# Designing a minibinder against a DUF4287 domain-containing protein

Target, a DUF4287 domain-containing protein from Alphaproteobacteria: MFAPPCDRIGNYAENRFDHGMTDAPIKGPASYFPSIEKKYGRPIADWQGIVRAHYPAKHMELVAILKSEHGLGHGHANAIVAHALAEDKV

Starting binder, 88 residues: SLRNIIREVTREMGGRIFNAMLEVVELIDKGEYLKAFNIYERAEINFVRELRRKVKKEGVKASEEKLEEIADKVFYLMWKLAMRARAQ

The two are predicted to dock like this:
Amino acid sequence: MFAPPCDRIGNYAENRFDHGMTDAPIKGPASYFPSIEKKYGRPIADWQGIVRAHYPAKHMELVAILKSEHGLGHGHANAIVAHALAEDKV
Amino acid sequence: SLRNIIREVTREMGGRIFNAMLEVVELIDKGEYLKAFNIYERAEINFVRELRRKVKKEGVKASEEKLEEIADKVFYLMWKLAMRARAQ
Repeated sequence: MFAPPCDRIGNYAENRFDHGMTDAPIKGPASYFPSIEKKYGRPIADWQGIVRAHYPAKHMELVAILKSEHGLGHGHANAIVAHALAEDKV
Repeated sequence: SLRNIIREVTREMGGRIFNAMLEVVELIDKGEYLKAFNIYERAEINFVRELRRKVKKEGVKASEEKLEEIADKVFYLMWKLAMRARAQ
């Protein structure tokens, strides 16, 4: 059973693991764009255009479209969609 | 073996990853797309780092690309589970 969705104090012992894990540097979605372009052989603008062409589809559907129709990995699709949605203020 | 390492690391970190994915889904629902991505990214980096550590420790050969592919599959599964749990 997962720890209950609790006030933040009650489950903290199960989340001790997070202290070591939260010191990993984050890079943001745009930092993955060079590797995405290299892996799939298309500029990011193409992927962003596909995402925007499917508006008003929401985040999870946009990710699924990139994965199922265009063969992107989950993390790469997530980066593209998160960046586009944030940039477009949706 | 690589399969045993994947199972072990996923068992050790799975609850934490699942809780992170619950937070990611909630933030996405609120339109906080960059904050959601940051949580996803941090959890994924840490998972890959632990896979790499065990792969080196046990002398198993696995490329960085393979470790990232493994993480991709684990995180997609945890994301789906979190979405299902939130719908309850």

The site on the target includes a loop from Met21 to Gly28, the nearby Pro29 and Tyr32, a helical patch bearing His59, Met60 and Lys67, and a helical stretch from His74 to Ala86. All structures and binding effects here are computed predictions, with no experimental measurements behind them.

Each candidate is compared with the baseline, the best design so far. Its edits carry forward only if it becomes the new baseline. Edits always refer to the binder.

## 1. L34Y

Binder Leu34, in helix 2, rests against target Pro29 and Ala86. Is L34Y deleterious to binding?

Prediction: Yes, strongly deleterious. Tyrosine keeps both contacts and adds a hydrogen bond to target His83, but the binder shifts, and its Tyr33 and Glu41 lose contacts. The larger ring probably fits poorly here.

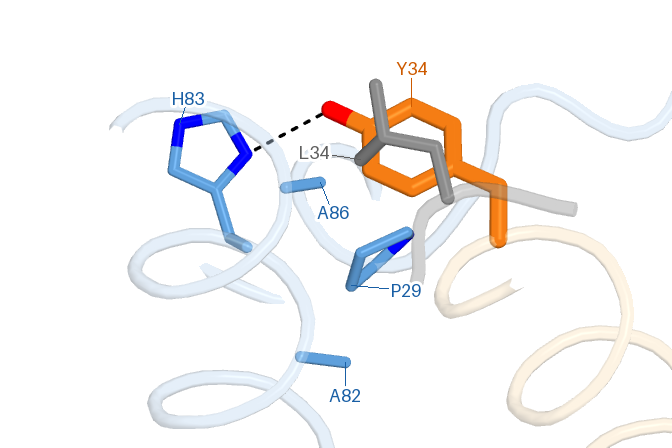
L34Y, with the old side chain in gray, the new one in orange, and target Pro29, Ala82, His83 and Ala86 in blue. Throughout, dashed lines are the polar contacts of just the one model drawn; the discussion ignores those that don't recur across predictions.

## 2. N38D+D72Y

Binder Asn38 (helix 2) touches target Ile26, while binder Asp72 (helix 3) hydrogen-bonds to the backbone of target His74 and Gly75. What would you expect N38D+D72Y to do to binding strength, if anything?

Prediction: Probably weaken it. The new Asp38 still touches target Ile26, but binder Tyr72 gives up the backbone bonds and lies against target Met60, Lys67 and His74 in a shifted pose. Losing those bonds is a plausible cause, though neither edit is tested alone.

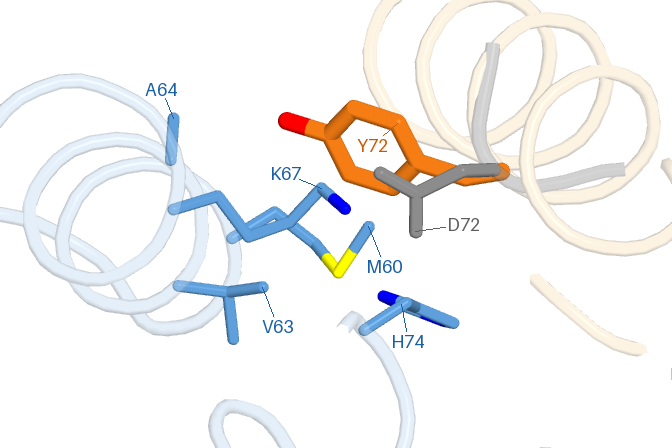
D72Y near target Met60, Lys67 and His74, with the old binder overlaid on the new pose.

## 3. E12L+L34K

Binder Glu12 (helix 1) has no stable contact with the target, and binder Leu34 meets target Pro29 and Ala86. Would E12L+L34K hurt how the binder sticks?

Prediction: Yes, it is expected to hurt. The new Leu12 makes no lasting contact either, and Lys34 keeps target Ala86 but loses Pro29. A charged residue may suit this nonpolar patch poorly, although E12L could contribute.

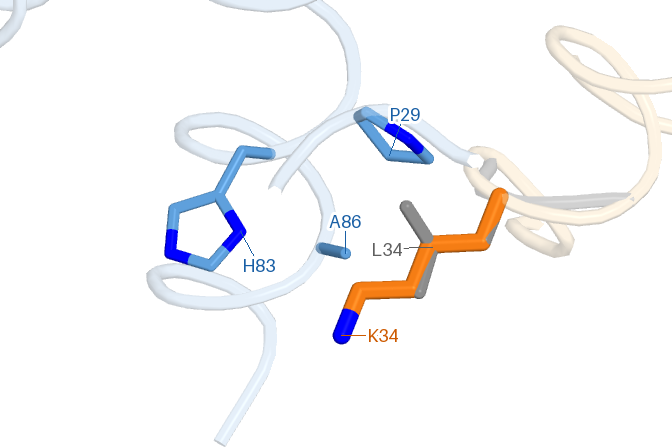
L34K near target Pro29, His83 and Ala86, with the old binder overlaid on the new pose.

## 4. V25F+F37Q

Binder Val25 (helix 1) makes no consistent target contact, whereas binder Phe37 (helix 2) nestles among target Gly28, Pro29, Tyr32, Asn78, Ala79 and Ala82. Evaluate V25F+F37Q: better binder, worse binder, or equivalent?

Prediction: Better binder, and both edits enter the baseline. The new Phe25 reaches target Met60, while Gln37 retains only target Asn78, Ala79 and Ala82. Binder Glu41 trades its bonds to the target backbone for one to target Ser31. Aromatic rings pack well against methionine, which may explain the gain, but this pair alone cannot assign credit.

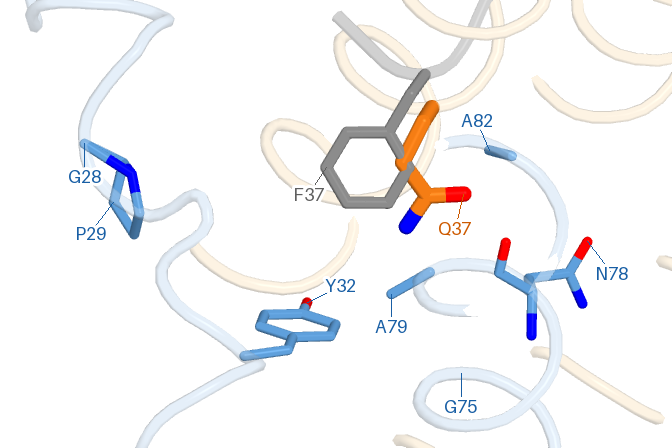
F37Q among target Gly28, Pro29, Tyr32, Asn78, Ala79 and Ala82.

## 5. Q37V+N46Q

In binder helix 2, Gln37 contacts target Asn78, Ala79 and Ala82, and Asn46 just grazes target Met21. Is Q37V+N46Q deleterious to binding?

Prediction: Yes, highly deleterious. The pose changes, valine exchanges target Asn78 for Pro29, and binder Gln46 has no stable partner. Short, branched valine may lack the necessary reach, though its effect is not isolated.

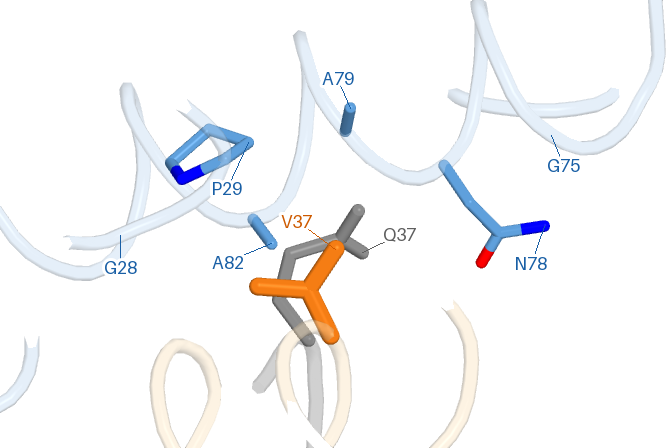
Q37V beside target Pro29, Asn78, Ala79 and Ala82.

## 6. Q37N

Binder Gln37 lies against target Asn78, Ala79 and Ala82, and asparagine offers the same amide on a chain one carbon shorter. What, if anything, should Q37N do to binding strength?

Prediction: Probably weaken it greatly. Asparagine loses all three contacts and touches only target Pro29 as the binder moves. The amide alone seems insufficient without the length to reach across this surface.

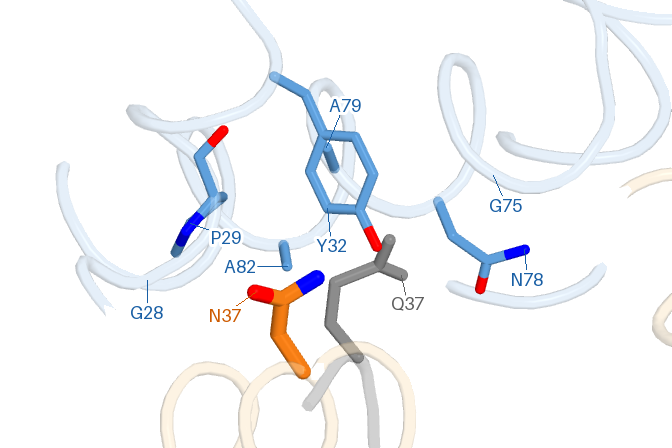
Q37N with target Pro29, Tyr32, Asn78, Ala79 and Ala82.

## 7. N38R+Y40E

In binder helix 2, Asn38 now only brushes target Ile26, and Tyr40 covers target His74 and Gly75. Would N38R+Y40E hurt binding?

Prediction: Yes, it should hurt badly. Arginine leans on target Ile26 and glutamate hydrogen-bonds to target His74 and Asn78, but the pose shifts and binder Gln37 leaves target Asn78 and Ala79. The polar bonds may be a poor substitute for the ring's packing, although either edit could be responsible.

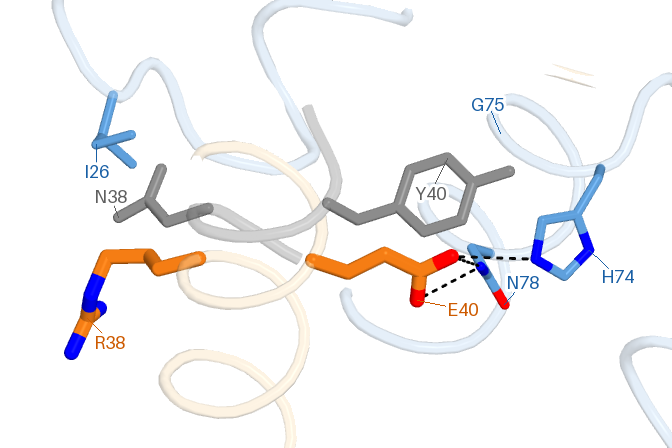
N38R+Y40E with target Ile26, His74, Gly75 and Asn78.

## 8. F25Y

Binder Phe25 sits against target Met60. Evaluate F25Y: better binder, worse binder, or equivalent?

Prediction: Worse binder. Tyrosine still touches target Met60, and binder Glu65 gains a salt bridge to target Lys39 in an altered pose. These contacts do not explain the decline; perhaps the added hydroxyl is hard to accommodate.

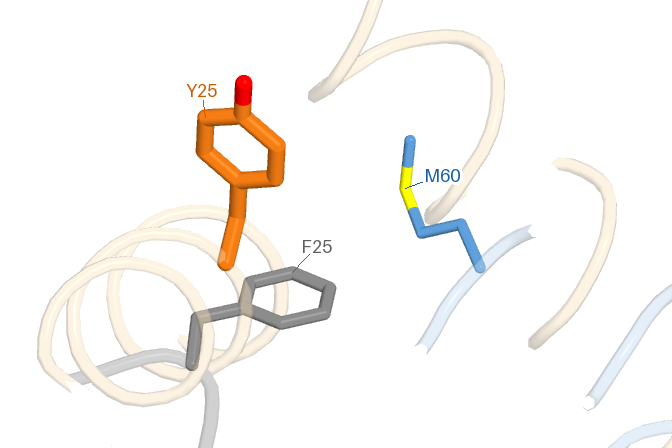
F25Y beside target Met60.

## 9. E44F

Binder Glu44, in helix 2, hydrogen-bonds to target Tyr32. Is E44F deleterious to binding?

Prediction: Yes, deleterious. Phenylalanine cannot make that bond and only skims target Tyr32, while binder Asp72 loses contact with target Gly73. The likely cost is giving up a polar interaction for almost no packing.

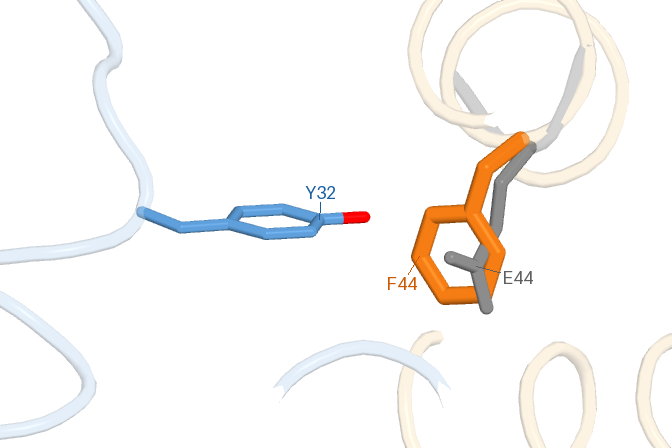
E44F beside target Tyr32, with the old binder overlaid on the new pose.

## 10. F25I+I28N

In binder helix 1, Phe25 touches target Met60 and Ile28 touches target His59. How would you expect F25I+I28N to affect binding strength, if at all?

Prediction: Probably weaken it sharply. The binder repositions, with Ile25 making no stable target contact and Asn28 still against target His59. Lost reach at 25 and added polarity at 28 could both matter.

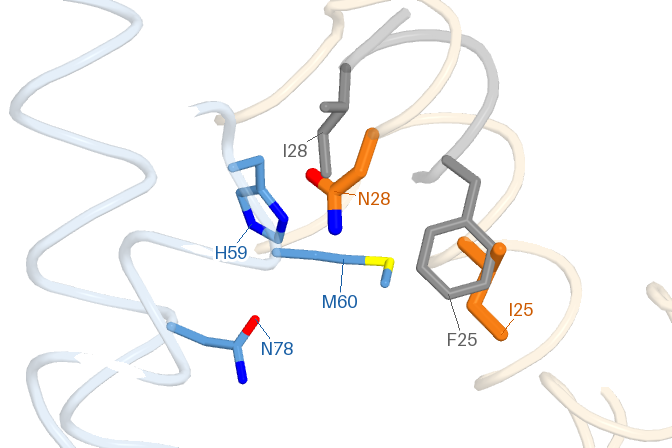
F25I+I28N near target His59, Met60 and Asn78.

## 11. I28S

Binder Ile28 presents a nonpolar surface to target His59. Would I28S hurt how the binder sticks?

Prediction: Yes, it is expected to hurt a great deal. Serine touches target His59 and hydrogen-bonds to it, but the pose moves and binder Tyr33 loses that histidine. The bond apparently cannot replace isoleucine's hydrophobic packing.

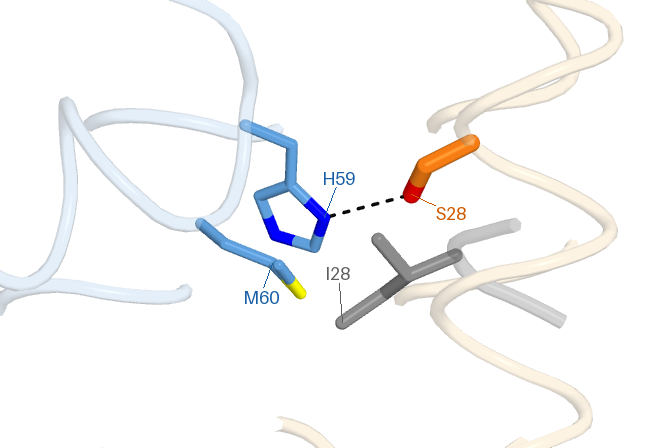
I28S beside target His59 and Met60.

## 12. F25D+Y33R

Binder Phe25 contacts target Met60, and binder Tyr33 (helix 2) spans target His59, Ala82, Leu85 and Ala86. Is F25D+Y33R a better binder, a worse binder, or equivalent?

Prediction: A far worse binder. No reliable bound arrangement emerges, so new contacts cannot be described. Placing two charged residues against largely nonpolar surfaces is a plausible cause, with each edit's share unknown.

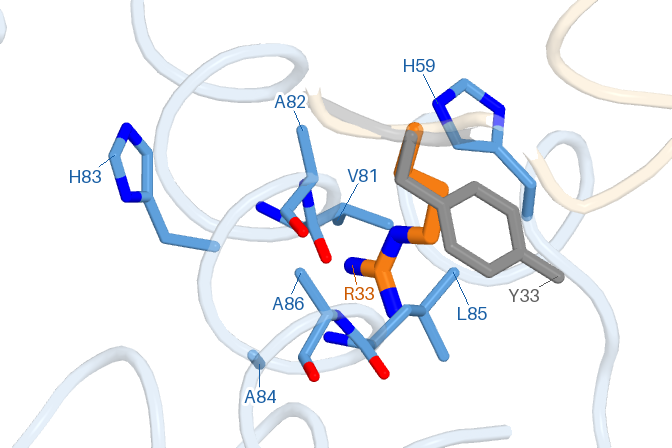
Y33R near target His59, Ala82, Leu85 and Ala86, with the candidate overlaid on the baseline pose.

## 13. E41Q

Binder Glu41, in helix 2, hydrogen-bonds to target Ser31 and rests on target Tyr32. Is E41Q deleterious to binding?

Prediction: No, it is roughly neutral, and the baseline keeps Glu41. Glutamine preserves both interactions and adds packing and a backbone hydrogen bond at target Gly28. The negative charge seems dispensable in this baseline.

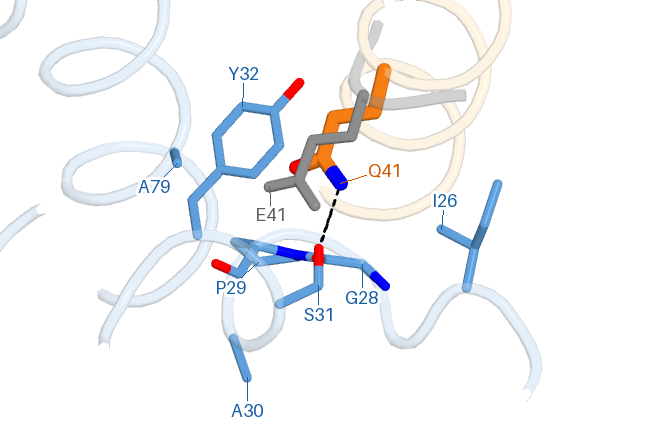
E41Q with target Gly28, Ser31 and Tyr32.

## 14. Q37S

Binder Gln37 reaches target Asn78, Ala79 and Ala82. What would you expect Q37S to do to binding strength, if anything?

Prediction: Probably weaken it. The binder shifts and serine touches only target Pro29, although binder Asn38 gains a bond to the backbone of target Gly28. Like asparagine, serine appears too short to preserve glutamine's contacts.

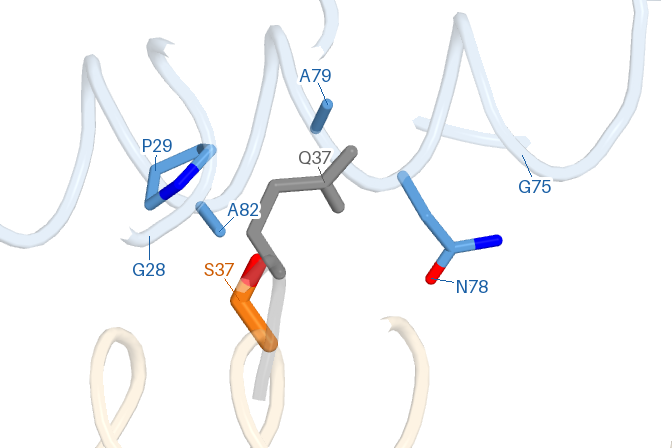
Q37S near target Gly28, Pro29, Asn78, Ala79 and Ala82.

## 15. I28Q

Binder Ile28 lies against target His59. Would I28Q hurt binding?

Prediction: Yes, it should hurt severely. Glutamine keeps the contact and adds a hydrogen bond to target His59, so the contacts alone do not explain the loss. Since both short and long polar residues fare poorly, this position probably favors isoleucine's nonpolar character or branched shape.

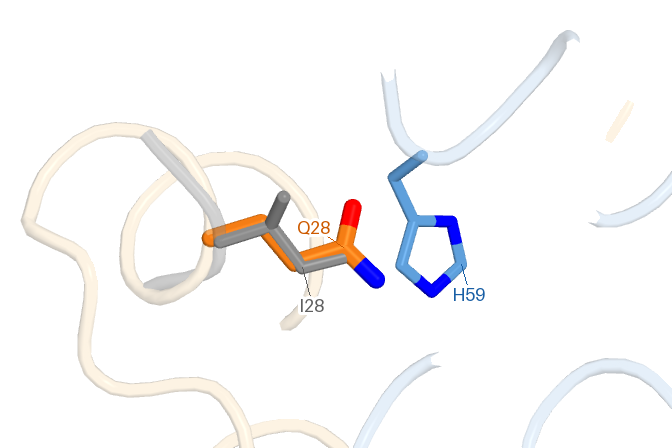
I28Q beside target His59, with the old binder overlaid on the new pose.

## 16. Y33M

Binder Tyr33 bridges target His59 and the target patch of Ala82, Leu85 and Ala86. Evaluate Y33M: better binder, worse binder, or equivalent?

Prediction: A much worse binder, which cannot be placed on the target with confidence. Hydrophobicity alone seems inadequate here, as flexible methionine lacks the broad, rigid face of a ring.

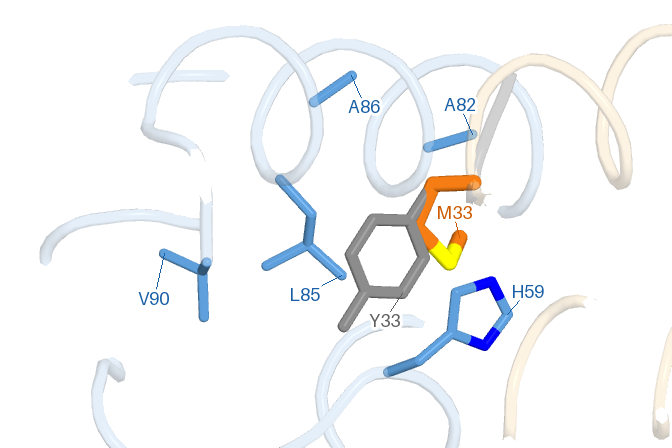
Y33M near target His59, Ala82, Leu85 and Ala86, with the candidate overlaid on the baseline pose.

## 17. E23L+Q37H

Binder Glu23 (helix 1) has no regular target partner, and binder Gln37 touches target Asn78, Ala79 and Ala82. Is E23L+Q37H deleterious to binding?

Prediction: Yes, deleterious. Leucine makes no stable target contact. Histidine gains target Pro29 and Tyr32 but loses target Asn78, as valine, asparagine and serine do. That loss may matter, though an effect of E23L cannot be excluded.

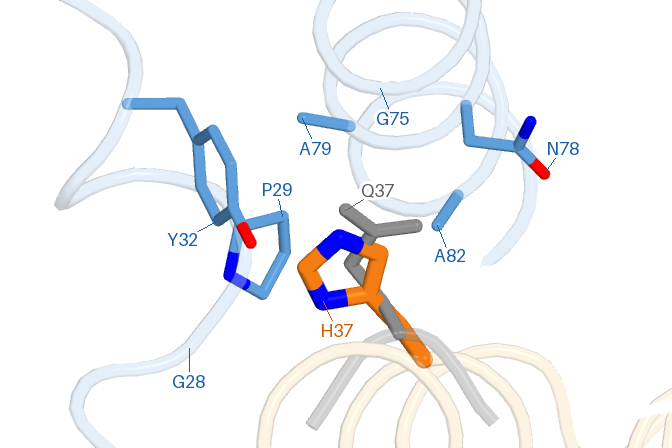
Q37H among target Pro29, Tyr32, Asn78, Ala79 and Ala82.

## 18. Q37F

Binder Gln37 still meets target Asn78, Ala79 and Ala82. What, if anything, would you expect Q37F to do to binding strength?

Prediction: Probably strengthen it, and this candidate becomes the baseline. The restored phenylalanine keeps all three contacts and adds target Gly28, Pro29 and Tyr32. Binder Glu41 leaves target Ser31 and bonds again to the backbone of target Lys27 and Gly28. Fuller packing, with these bonds, likely outweighs losses such as the bond from binder Glu44 to target Tyr32. The result also points to V25F as the source of candidate 4's gain.

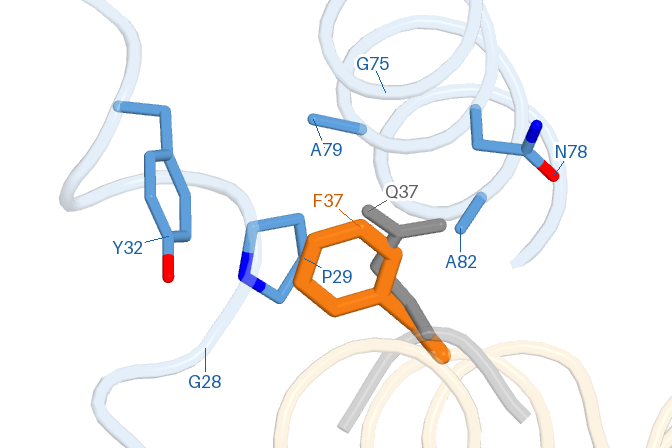
Q37F among target Gly28, Pro29, Tyr32, Asn78, Ala79 and Ala82.

## 19. Y33W+R42Y

In binder helix 2, Tyr33 now touches target His59, Leu85 and Ala86, and Arg42 touches target Ile26. Would Y33W+R42Y hurt how the binder sticks?

Prediction: No, likely no real effect, so the baseline stands. Both positions keep their contacts, with tryptophan adding target Ala82 and Val90 and tyrosine adding target Ala24. Another aromatic seems acceptable at 33, although the two edits could offset each other.

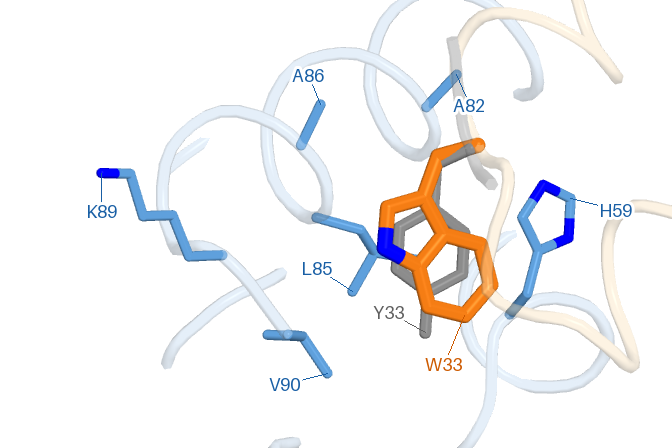
Y33W with target His59, Ala82, Leu85, Ala86 and Val90.

## The final design

The best design overall is candidate 18: SLRNIIREVTREMGGRIFNAMLEVFELIDKGEYLKAFNIYERAEINFVRELRRKVKKEGVKASEEKLEEIADKVFYLMWKLAMRARAQ

Because Q37F reverses F37Q, it differs from the start only by V25F. With that one edit, it is predicted to be a far better binder than the starting design, and its interface is modelled with confidence.

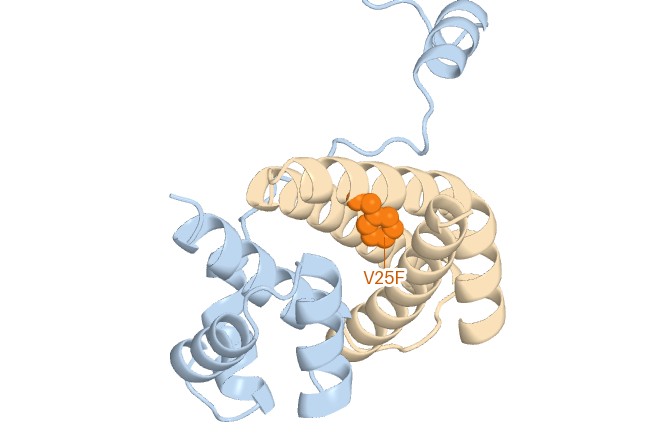
The final complex, with the target in pale blue, the binder in pale orange and the V25F side chain as orange spheres.

## What this target wants from a binder

In binder helix 1, the predictions favor nonpolar side chains with enough reach: Phe25 against target Met60 and Ile28 against target His59. Even an added hydroxyl is unfavorable at 25, and every candidate with a polar residue at 28 fares far worse.

In binder helix 2, they favor Phe37, which spans the target from Gly28 and Pro29 across to Asn78 and Ala82, and an aromatic at 33 against target His59, Leu85 and Ala86. Leucine is preferred at 34, facing target Pro29 and Ala86. Position 41 supplies hydrogen bonds, with glutamate and glutamine about equal where compared, and glutamate is preferred to phenylalanine at 44.

Paired edits give more tentative support to keeping binder Tyr40 against target His74 and Gly75, and binder Asp72 bonded to the backbone of those same residues.

The predictions argue against short or polar residues at binder position 37, extra bulk or possibly charge at 34, and removing the ring at 33. They also disfavor trading snug nonpolar packing for a hydrogen bond: several candidates gain such a bond and are still predicted to bind far more weakly.